Student: The target is a bacterial cysteine-rich small domain-containing protein: MDESWRDKNYSHFSHRECEFFPCHQGVDEASFNCLFCYCPLYLMGDQCGGNFTYTASGIKDCSGCTIPHRPENYGYIIQKFSKAASKQSRET

The starting antibody Fv, numbered sequentially along each chain, is: VH: EVQLVQSGAEVKKPGASVKVSCKASGYTFTDYYMHWVRQAPGQGLEWIGYIDPKSGYPTYRRKFQGRVTMTADTSTSTVYMELSSLRSEDTAVYYCARFYLSYKPDKEDYWGQGTLVTVSS VL: DVQVTQSPSSLSASVGDRVTITCRSSQSLLAFPHIDYISWYLHKPGKAPQLLIYEVYVRASGVPDRFSGSGSGTDFTLTISSLQPEDFATYYCQQRLMNRYTFGQGTKVEIK

Predicted complex (target, then binder):
């Protein structure tokens, strides 16, 4: 199990005073990552690779997605966000 | 077939503690939060908090922080709610509940039968 | 904590009447994305609360179509299009914000 994230303080934090902590089921609260509270992949819509549904009004609902809250996923999220950001720049 | 069965009524004196149990069956116990809600006589419904039975981590409404403790026993599929430093205004029917989750296919609520806790001198 | 206020606190109506109950959040929700998790419950003495409407608009299983929900922003409404004798009860709205929940104070509906 890769735990190299533990020594990289820039890649994770747990906001234990947050009124909603931990806001998602299925992640160990001891290592619950709040760095991506607003997931950087949100605006990718269906292409984010996460667990989501859409509300009746069409709003993307990520309340069942644990990907941004697992500290070992920092690199995955940064890589996917960086790729999307590069594509968006070329297209606008 | 989802059932939530709570422990029986309790009578307590002010300053004591009460521990109410809620035994779940008919679903994967660790896949859902277990909530607690109470209703005092003549009052509305009041959310107390929930526990994630997989991690054992609870979340409490601020009003109850410091007086409530929720625990889960996965071996018996049972959640417990303990309320300490009881006062007469804690007299209420206490419910456990499994609320629907927007990202799960089952859009049903399931409620326990309620447990009357009476605090009197 | 978000405050949720129902109006009216009580009402009396006749069978067949259209009944409207409102639920107002005390604050704008600041979470992104803003999703309205408003549920409506029916509660009769001696029974557990019954979910009627979830996600503002969606009827729970087995709930008659005379019950409907609407609203947006901070204002939400439960409507009973034609009140029946079995509909006398106390009604609660519930707001969920992230993983926290708040019930309104309740609306008692009495049949004349």
């Amino acid at each position: 199990m890769d735990e190299s994230w533990r020594d990289k303080n820039y890649s994770h934090f747990s906001h234990r005073e947050c009124e909603f902590f931990p806001c998602h089921q299925g992640v160990d609260e001891a290592s619950f990552n709040c760095l991506f509270c607003y997931c950087p992949l949100y605006l990718m819509g269906d292409q984010c690779g996460g667990n989501f549904t859409y509300t009746a009004s069409g709003i993307k609902d990520c309340s069942g997605c644990t990907i941004p809250h697992r500290p070992e996923n920092y690199g995955y999220i940064i890589q996917k966000f960086s790729k999307a950001a590069s594509k968006q720049s070329r297209e606008t | 077939e989802v059932q939530l069965v709570q422990s029986g009524a309790e009578v307590k004196k002010p300053g004591a503690s009460v521990k109410v149990s809620c035994k779940a069956s008919g679903y994967t116990f660790t896949d859902y939060y277990m909530h607690w809600v109470r209703q005092a006589p003549g009052q509305g419904l009041e959310w107390i908090g929930y526990i994630d039975p997989k991690s054992g981590y609870p979340t409490y409404r601020r009003k109850f922080q410091g007086r409530v403790t929720m625990t889960a026993d996965t071996s018996t599929s049972t959640v417990y709610m303990e309320l300490s430093s009881l006062r007469s205004e804690d007299t209420a029917v206490y419910y456990c509940a499994r609320f629907y989750l927007s990202y799960k296919p089952d859009k049903e609520d399931y409620w326990g039968q309620g447990t009357l806790v009476t605090v009197s001198s | 904590d978000v405050q949720v206020t129902q109006s009216p606190s009580s009402l009396s109506a006749s069978v067949g009447d259209r009944v409207t109950i409102t639920c107002r959040s005390s604050q704008s929700l600041l979470a992104f994305p803003h999703i309205d998790y408003i549920s409506w419950y029916l509660h009769k003495p001696g029974k557990a609360p019954q979910l009627l409407i979830y996600e503002v608009y969606v009827r729970a299983s087995g709930v008659p179509d005379r019950f409907s929900g609407s609203g947006s922003g901070t204002d939400f409404t439960l409507t009973i299009s034609s009140l029946q004798p079995e509909d006398f009860a106390t009604y609660y709205c519930q707001q969920r914000l992230m993983n926290r929940y708040t019930f309104g104070q309740g609306t008692k509906v009495e049949i004349k």

Tutor: Every structure and outcome here is a computed prediction, with no binding measurements behind it.

Student: Is the light-chain A31F and Y57F variant a weaker or stronger partner for the target?

Tutor: Stronger, by prediction, so it becomes the baseline. Neither original residue has a steady contact, whereas Phe31 packs against target Phe20, and Phe57 against target Ala56 and Ser57. Either ring may help by burying nonpolar surface.

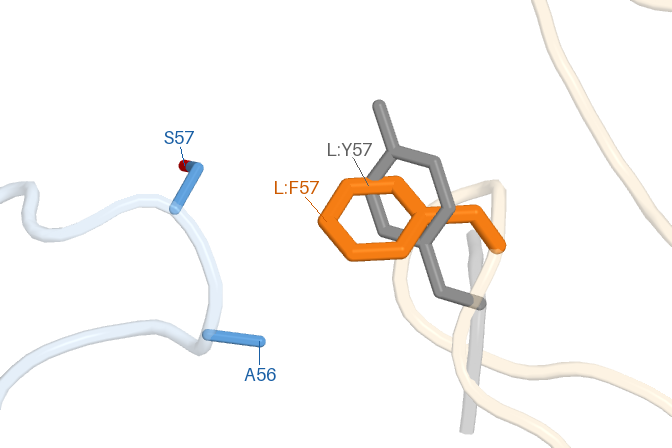
Light-chain Y57F beside target Ala56 and Ser57, with the old side chain gray, the new one orange and target residues blue. Each close-up shows one of several predicted models, with close polar atoms joined by dashes; some don't hold up in repeat predictions, and the text doesn't count them.

Student: What do heavy-chain Y33G and D52N do to binding?

Tutor: Nothing notable; predicted binding holds steady, and the baseline stays. Tyr33 and Asp52 both hydrogen-bond to target Gln25 and rest against it. Gly33 only grazes Gln25, but Asn52 bonds to target Glu29, perhaps compensating.

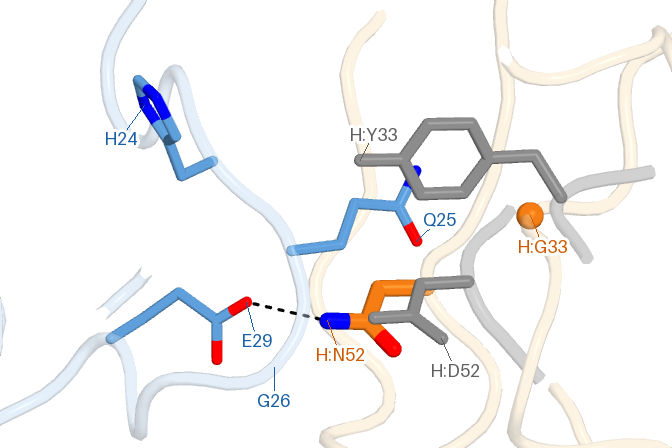
Heavy-chain Y33G and D52N with target His24, Gln25, Gly26 and Glu29.

Student: Is this binder improved by light-chain L97R and R100L?

Tutor: It appears not; modelled binding worsens sharply. In the baseline, both residues lie against target Phe20, and Arg100 hydrogen-bonds to the backbone of target Glu19. The variant cannot be placed reliably, so disruption of that patch is only an inference.

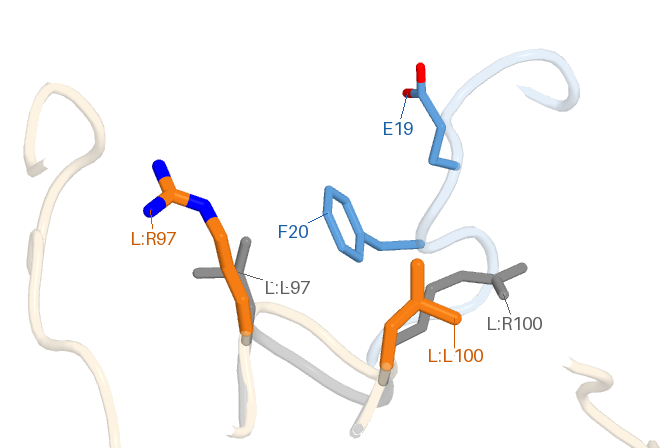
Light-chain L97R and R100L overlaid on the baseline pose, near target Glu19 and Phe20.

Student: Tell me whether light-chain F31Y and P33W affect binding.

Tutor: They seem to: predicted binding weakens. Tyr31 gives up target Phe20 and merely brushes target Tyr38. Trp33 keeps proline's contact with target Tyr42 but loses target Ile59. The larger side chains may fit this loop poorly.

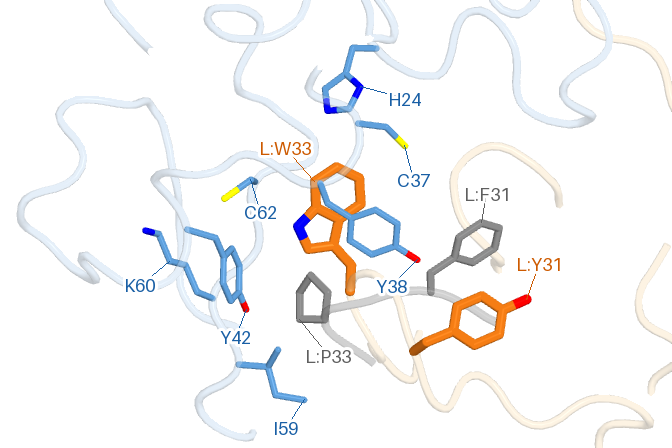
Light-chain F31Y and P33W amid target residues including Tyr38, Tyr42 and Ile59.

Student: Consider heavy-chain Y103Q with light-chain L97E. Does this step raise, lower or preserve binding?

Tutor: Lowers it, as modelled. Gln103 still meets target Ser63 and Gly64, adding a hydrogen bond to Ser63. Glu97 still meets target Phe20, but light-chain Asn99 loses its packing there and its bonds to the backbone of target Phe20 and Pro22. A carboxylate beside that nonpolar ring may unsettle the loop.

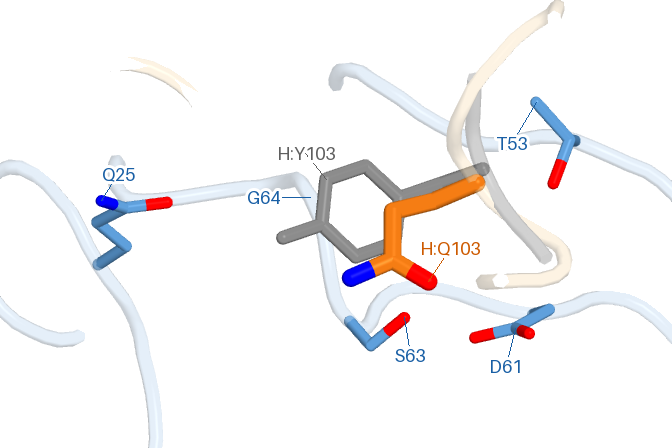
Heavy-chain Y103Q with target residues including Ser63 and Gly64.

Student: Do light-chain F57K and R96S make a weaker or stronger partner?

Tutor: Much weaker, the prediction suggests. Baseline Phe57 covers target Ala56 and Ser57, while Arg96 hardly reaches target Ser63. Trading the ring for a charge is a plausible cost, but there is no dependable pose to check.

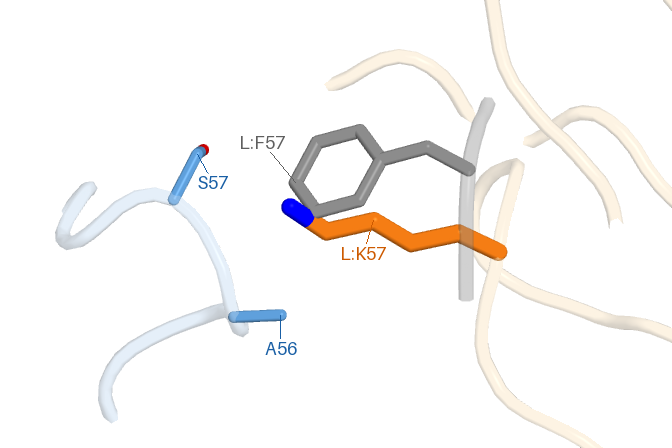
Light-chain F57K with target Ala56 and Ser57.

Student: What do heavy-chain Y33S, D52N, F99L and Y100W do to binding?

Tutor: They strengthen predicted binding, and all four join the baseline. Small, polar Ser33 hydrogen-bonds to target Gln25 without tyrosine's packing, while Asn52 loses aspartate's bond and only skims target Gln25 and Gly26. Positions 99 and 100 have no steady contact before or after. Elsewhere, light-chain Glu55 settles against target Thr55. The loops may shift, but no single edit can take the credit.

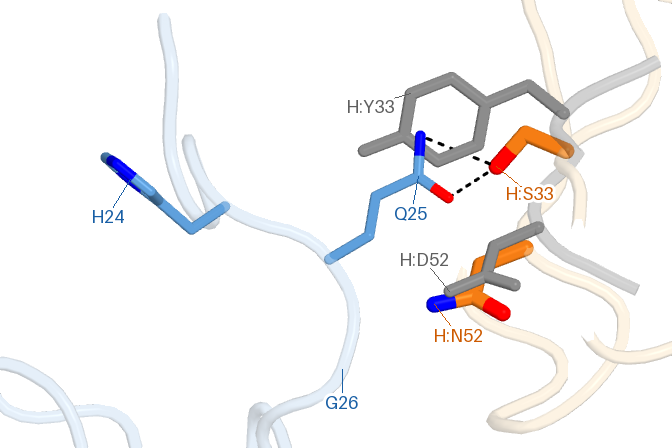
Heavy-chain Y33S and D52N with target His24, Gln25 and Gly26.

Student: Is the binder improved by heavy-chain Y57F and S102D?

Tutor: It appears not; computed binding worsens. Phe57 keeps tyrosine's contacts with target Pro22 and Glu29. Ser102 hydrogen-bonds to target Asp61 and Ser63; Asp102 keeps the Ser63 bond but presses its negative charge against Asp61, probably causing repulsion.

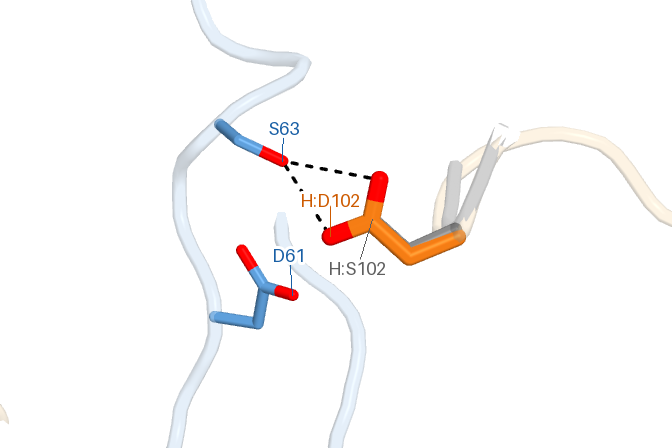
Heavy-chain S102D with target Asp61 and Ser63.

Student: Tell me whether light-chain I35N and E55R affect binding.

Tutor: They seem to: predicted binding weakens greatly. Baseline Ile35 lies against target Thr55, Ile59 and Asp61, while Glu55 meets Thr55 and bonds to the backbone of target Ala56. Lost hydrophobic packing or the charge reversal could be responsible, though the variant's placement is uncertain.

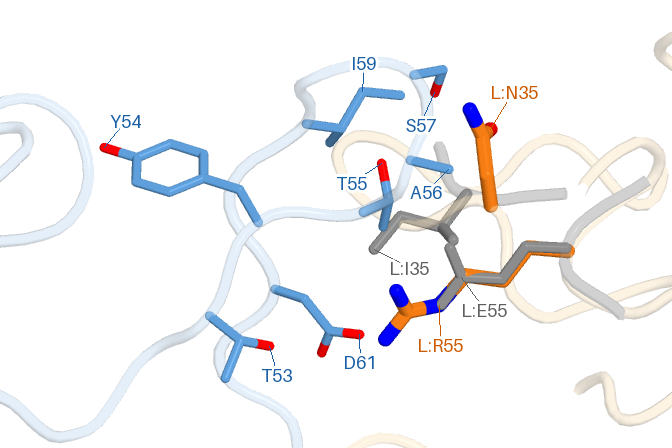
Light-chain I35N and E55R overlaid on the baseline pose, near target Thr55, Ala56, Ile59 and Asp61.

Student: Consider light-chain D36S and R96Q. Do they raise, lower or preserve binding?

Tutor: They raise it, by prediction, and both enter the baseline. Position 36 has no steady contact either way, and Gln96 loses arginine's faint touch on target Ser63. The effect may be indirect: light-chain Phe31 moves from target Phe20 to Ile59, light-chain Pro33 moves from target Tyr42 to Cys37 and Tyr38, and light-chain Ile35 leaves target Thr55.

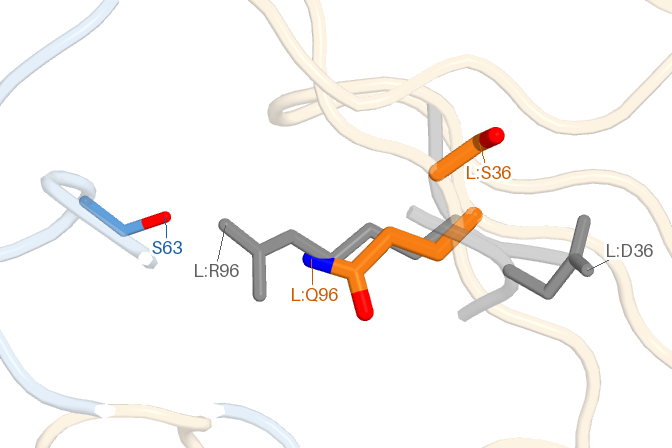
Light-chain D36S and R96Q with target Ser63.

Student: Is the heavy-chain Y50H and Y103Q variant a weaker or stronger partner?

Tutor: Neither, as modelled, so the baseline stands. His50 loses a marginal contact with target Pro22, and Gln103 keeps target Gly64 but not Ser63. This tolerance points toward light-chain L97E as the trouble in the earlier Y103Q step.

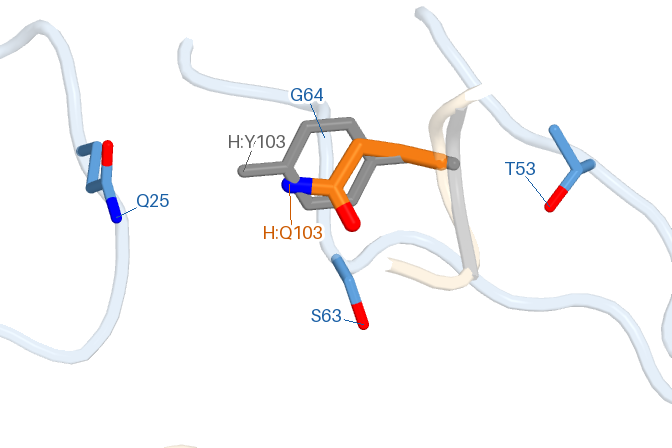
Heavy-chain Y103Q with target Gln25, Thr53, Ser63 and Gly64.

Student: What do light-chain P33V and L97E do to binding?

Tutor: They are predicted to weaken it. Val33 retains target Tyr38 but loses target Cys37, and Glu97 again replaces leucine with a charge against target Phe20. Either change could contribute.

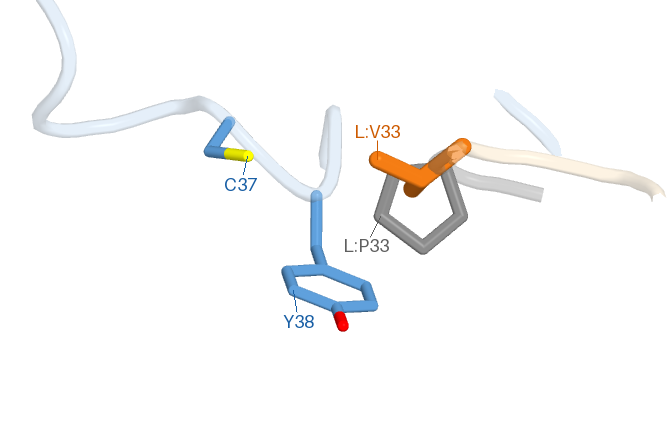
Light-chain P33V with target Cys37 and Tyr38.

Student: Is the binder improved by heavy-chain Y50E with light-chain E55T, F57H and N99Y?

Tutor: It appears not; expected binding is far worse. Light-chain Thr55 and His57 let go of target Thr55, Ala56 and Ser57. Tyr99 exchanges asparagine's bonds to the backbone of target Phe20 and Pro22 for packing against target Cys23 and Gln25. Heavy-chain Glu50 grazes target Gln25 instead of Pro22, and heavy-chain Ser55 loses its bond to target Glu29. These losses probably add up.

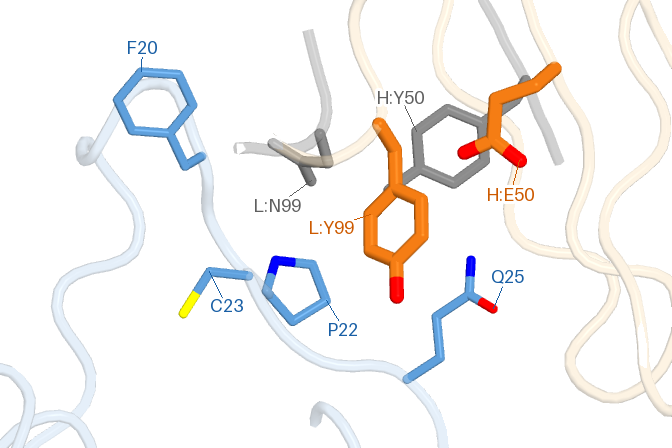
Light-chain N99Y and heavy-chain Y50E with target Phe20, Pro22, Cys23 and Gln25.

Student: Tell me whether heavy-chain S33G and Y57F affect binding.

Tutor: They don't appear to in the prediction, and the baseline is unchanged. Gly33 loses serine's bond to target Gln25, while Phe57 keeps target Pro22 and Glu29 and adds Phe21. That makes heavy-chain S102D the likelier cost in the earlier pairing with Y57F.

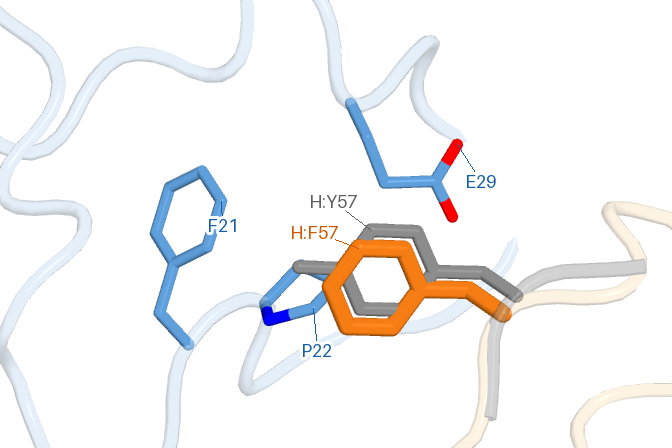
Heavy-chain Y57F with target Phe21, Pro22 and Glu29.

Student: Consider heavy-chain S55H with light-chain P33M. Does this step raise, lower or preserve binding?

Tutor: Lowers it greatly, as computed. His55 trades serine's hydrogen bond to target Glu29 for packing against target Val27 and Asp28. Met33 keeps target Tyr38 but loses Cys37. Both the missing bond and the loss of proline's rigidity may matter.

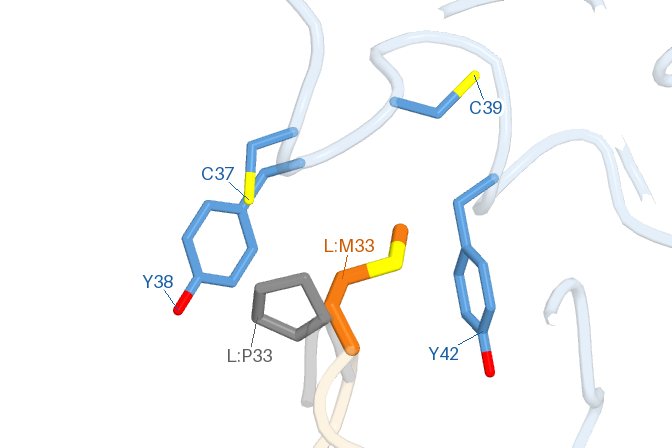
Light-chain P33M with target Cys37, Tyr38, Cys39 and Tyr42.

Student: Which design comes out best overall?

Tutor: The one carrying heavy-chain Y33S, D52N, F99L and Y100W with light-chain A31F, D36S, Y57F and R96Q. It is predicted to bind far better than the start, with a confidently modelled interface: VH: EVQLVQSGAEVKKPGASVKVSCKASGYTFTDYSMHWVRQAPGQGLEWIGYINPKSGYPTYRRKFQGRVTMTADTSTSTVYMELSSLRSEDTAVYYCARLWLSYKPDKEDYWGQGTLVTVSS VL: DVQVTQSPSSLSASVGDRVTITCRSSQSLLFFPHISYISWYLHKPGKAPQLLIYEVFVRASGVPDRFSGSGSGTDFTLTISSLQPEDFATYYCQQQLMNRYTFGQGTKVEIK

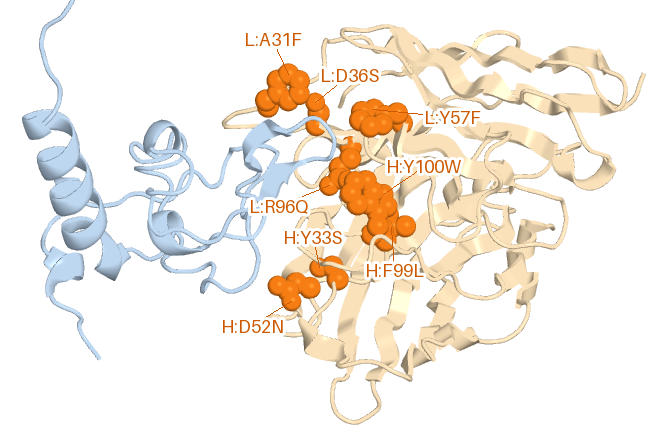
The whole final complex, target pale blue and binder pale orange, with side chains that differ from the start as orange spheres.

Student: What does this target want from a binder?

Tutor: The predictions favor nonpolar packing around target Phe20 from light-chain Leu97 and Met98, with light-chain Asn99 and Arg100 hydrogen-bonding to the nearby target backbone. They also favor light-chain rings: Phe31 against target Ile59, Phe32 against target Tyr38 and Tyr42, Pro33 against target Cys37 and Tyr38, and Phe57 against target Ala56 and Ser57, where light-chain Glu55 adds a backbone bond.

Target Asp61 takes packing from light-chain Ile35 and hydrogen bonds from neutral light-chain Tyr37 and heavy-chain Ser102. On the heavy chain, small polar Ser55 suits target Glu29, and either tyrosine or phenylalanine at 57 covers target Pro22, while positions 33 and 103 look more forgiving.

Because the edits come in groups, the cautions are inferences. The predictions favor keeping acids away from target Phe20 and Asp61, and avoiding replacement of light-chain Pro33, charged or polar substitutes for light-chain Phe57, and changes that break light-chain Asn99's bonds to the target backbone.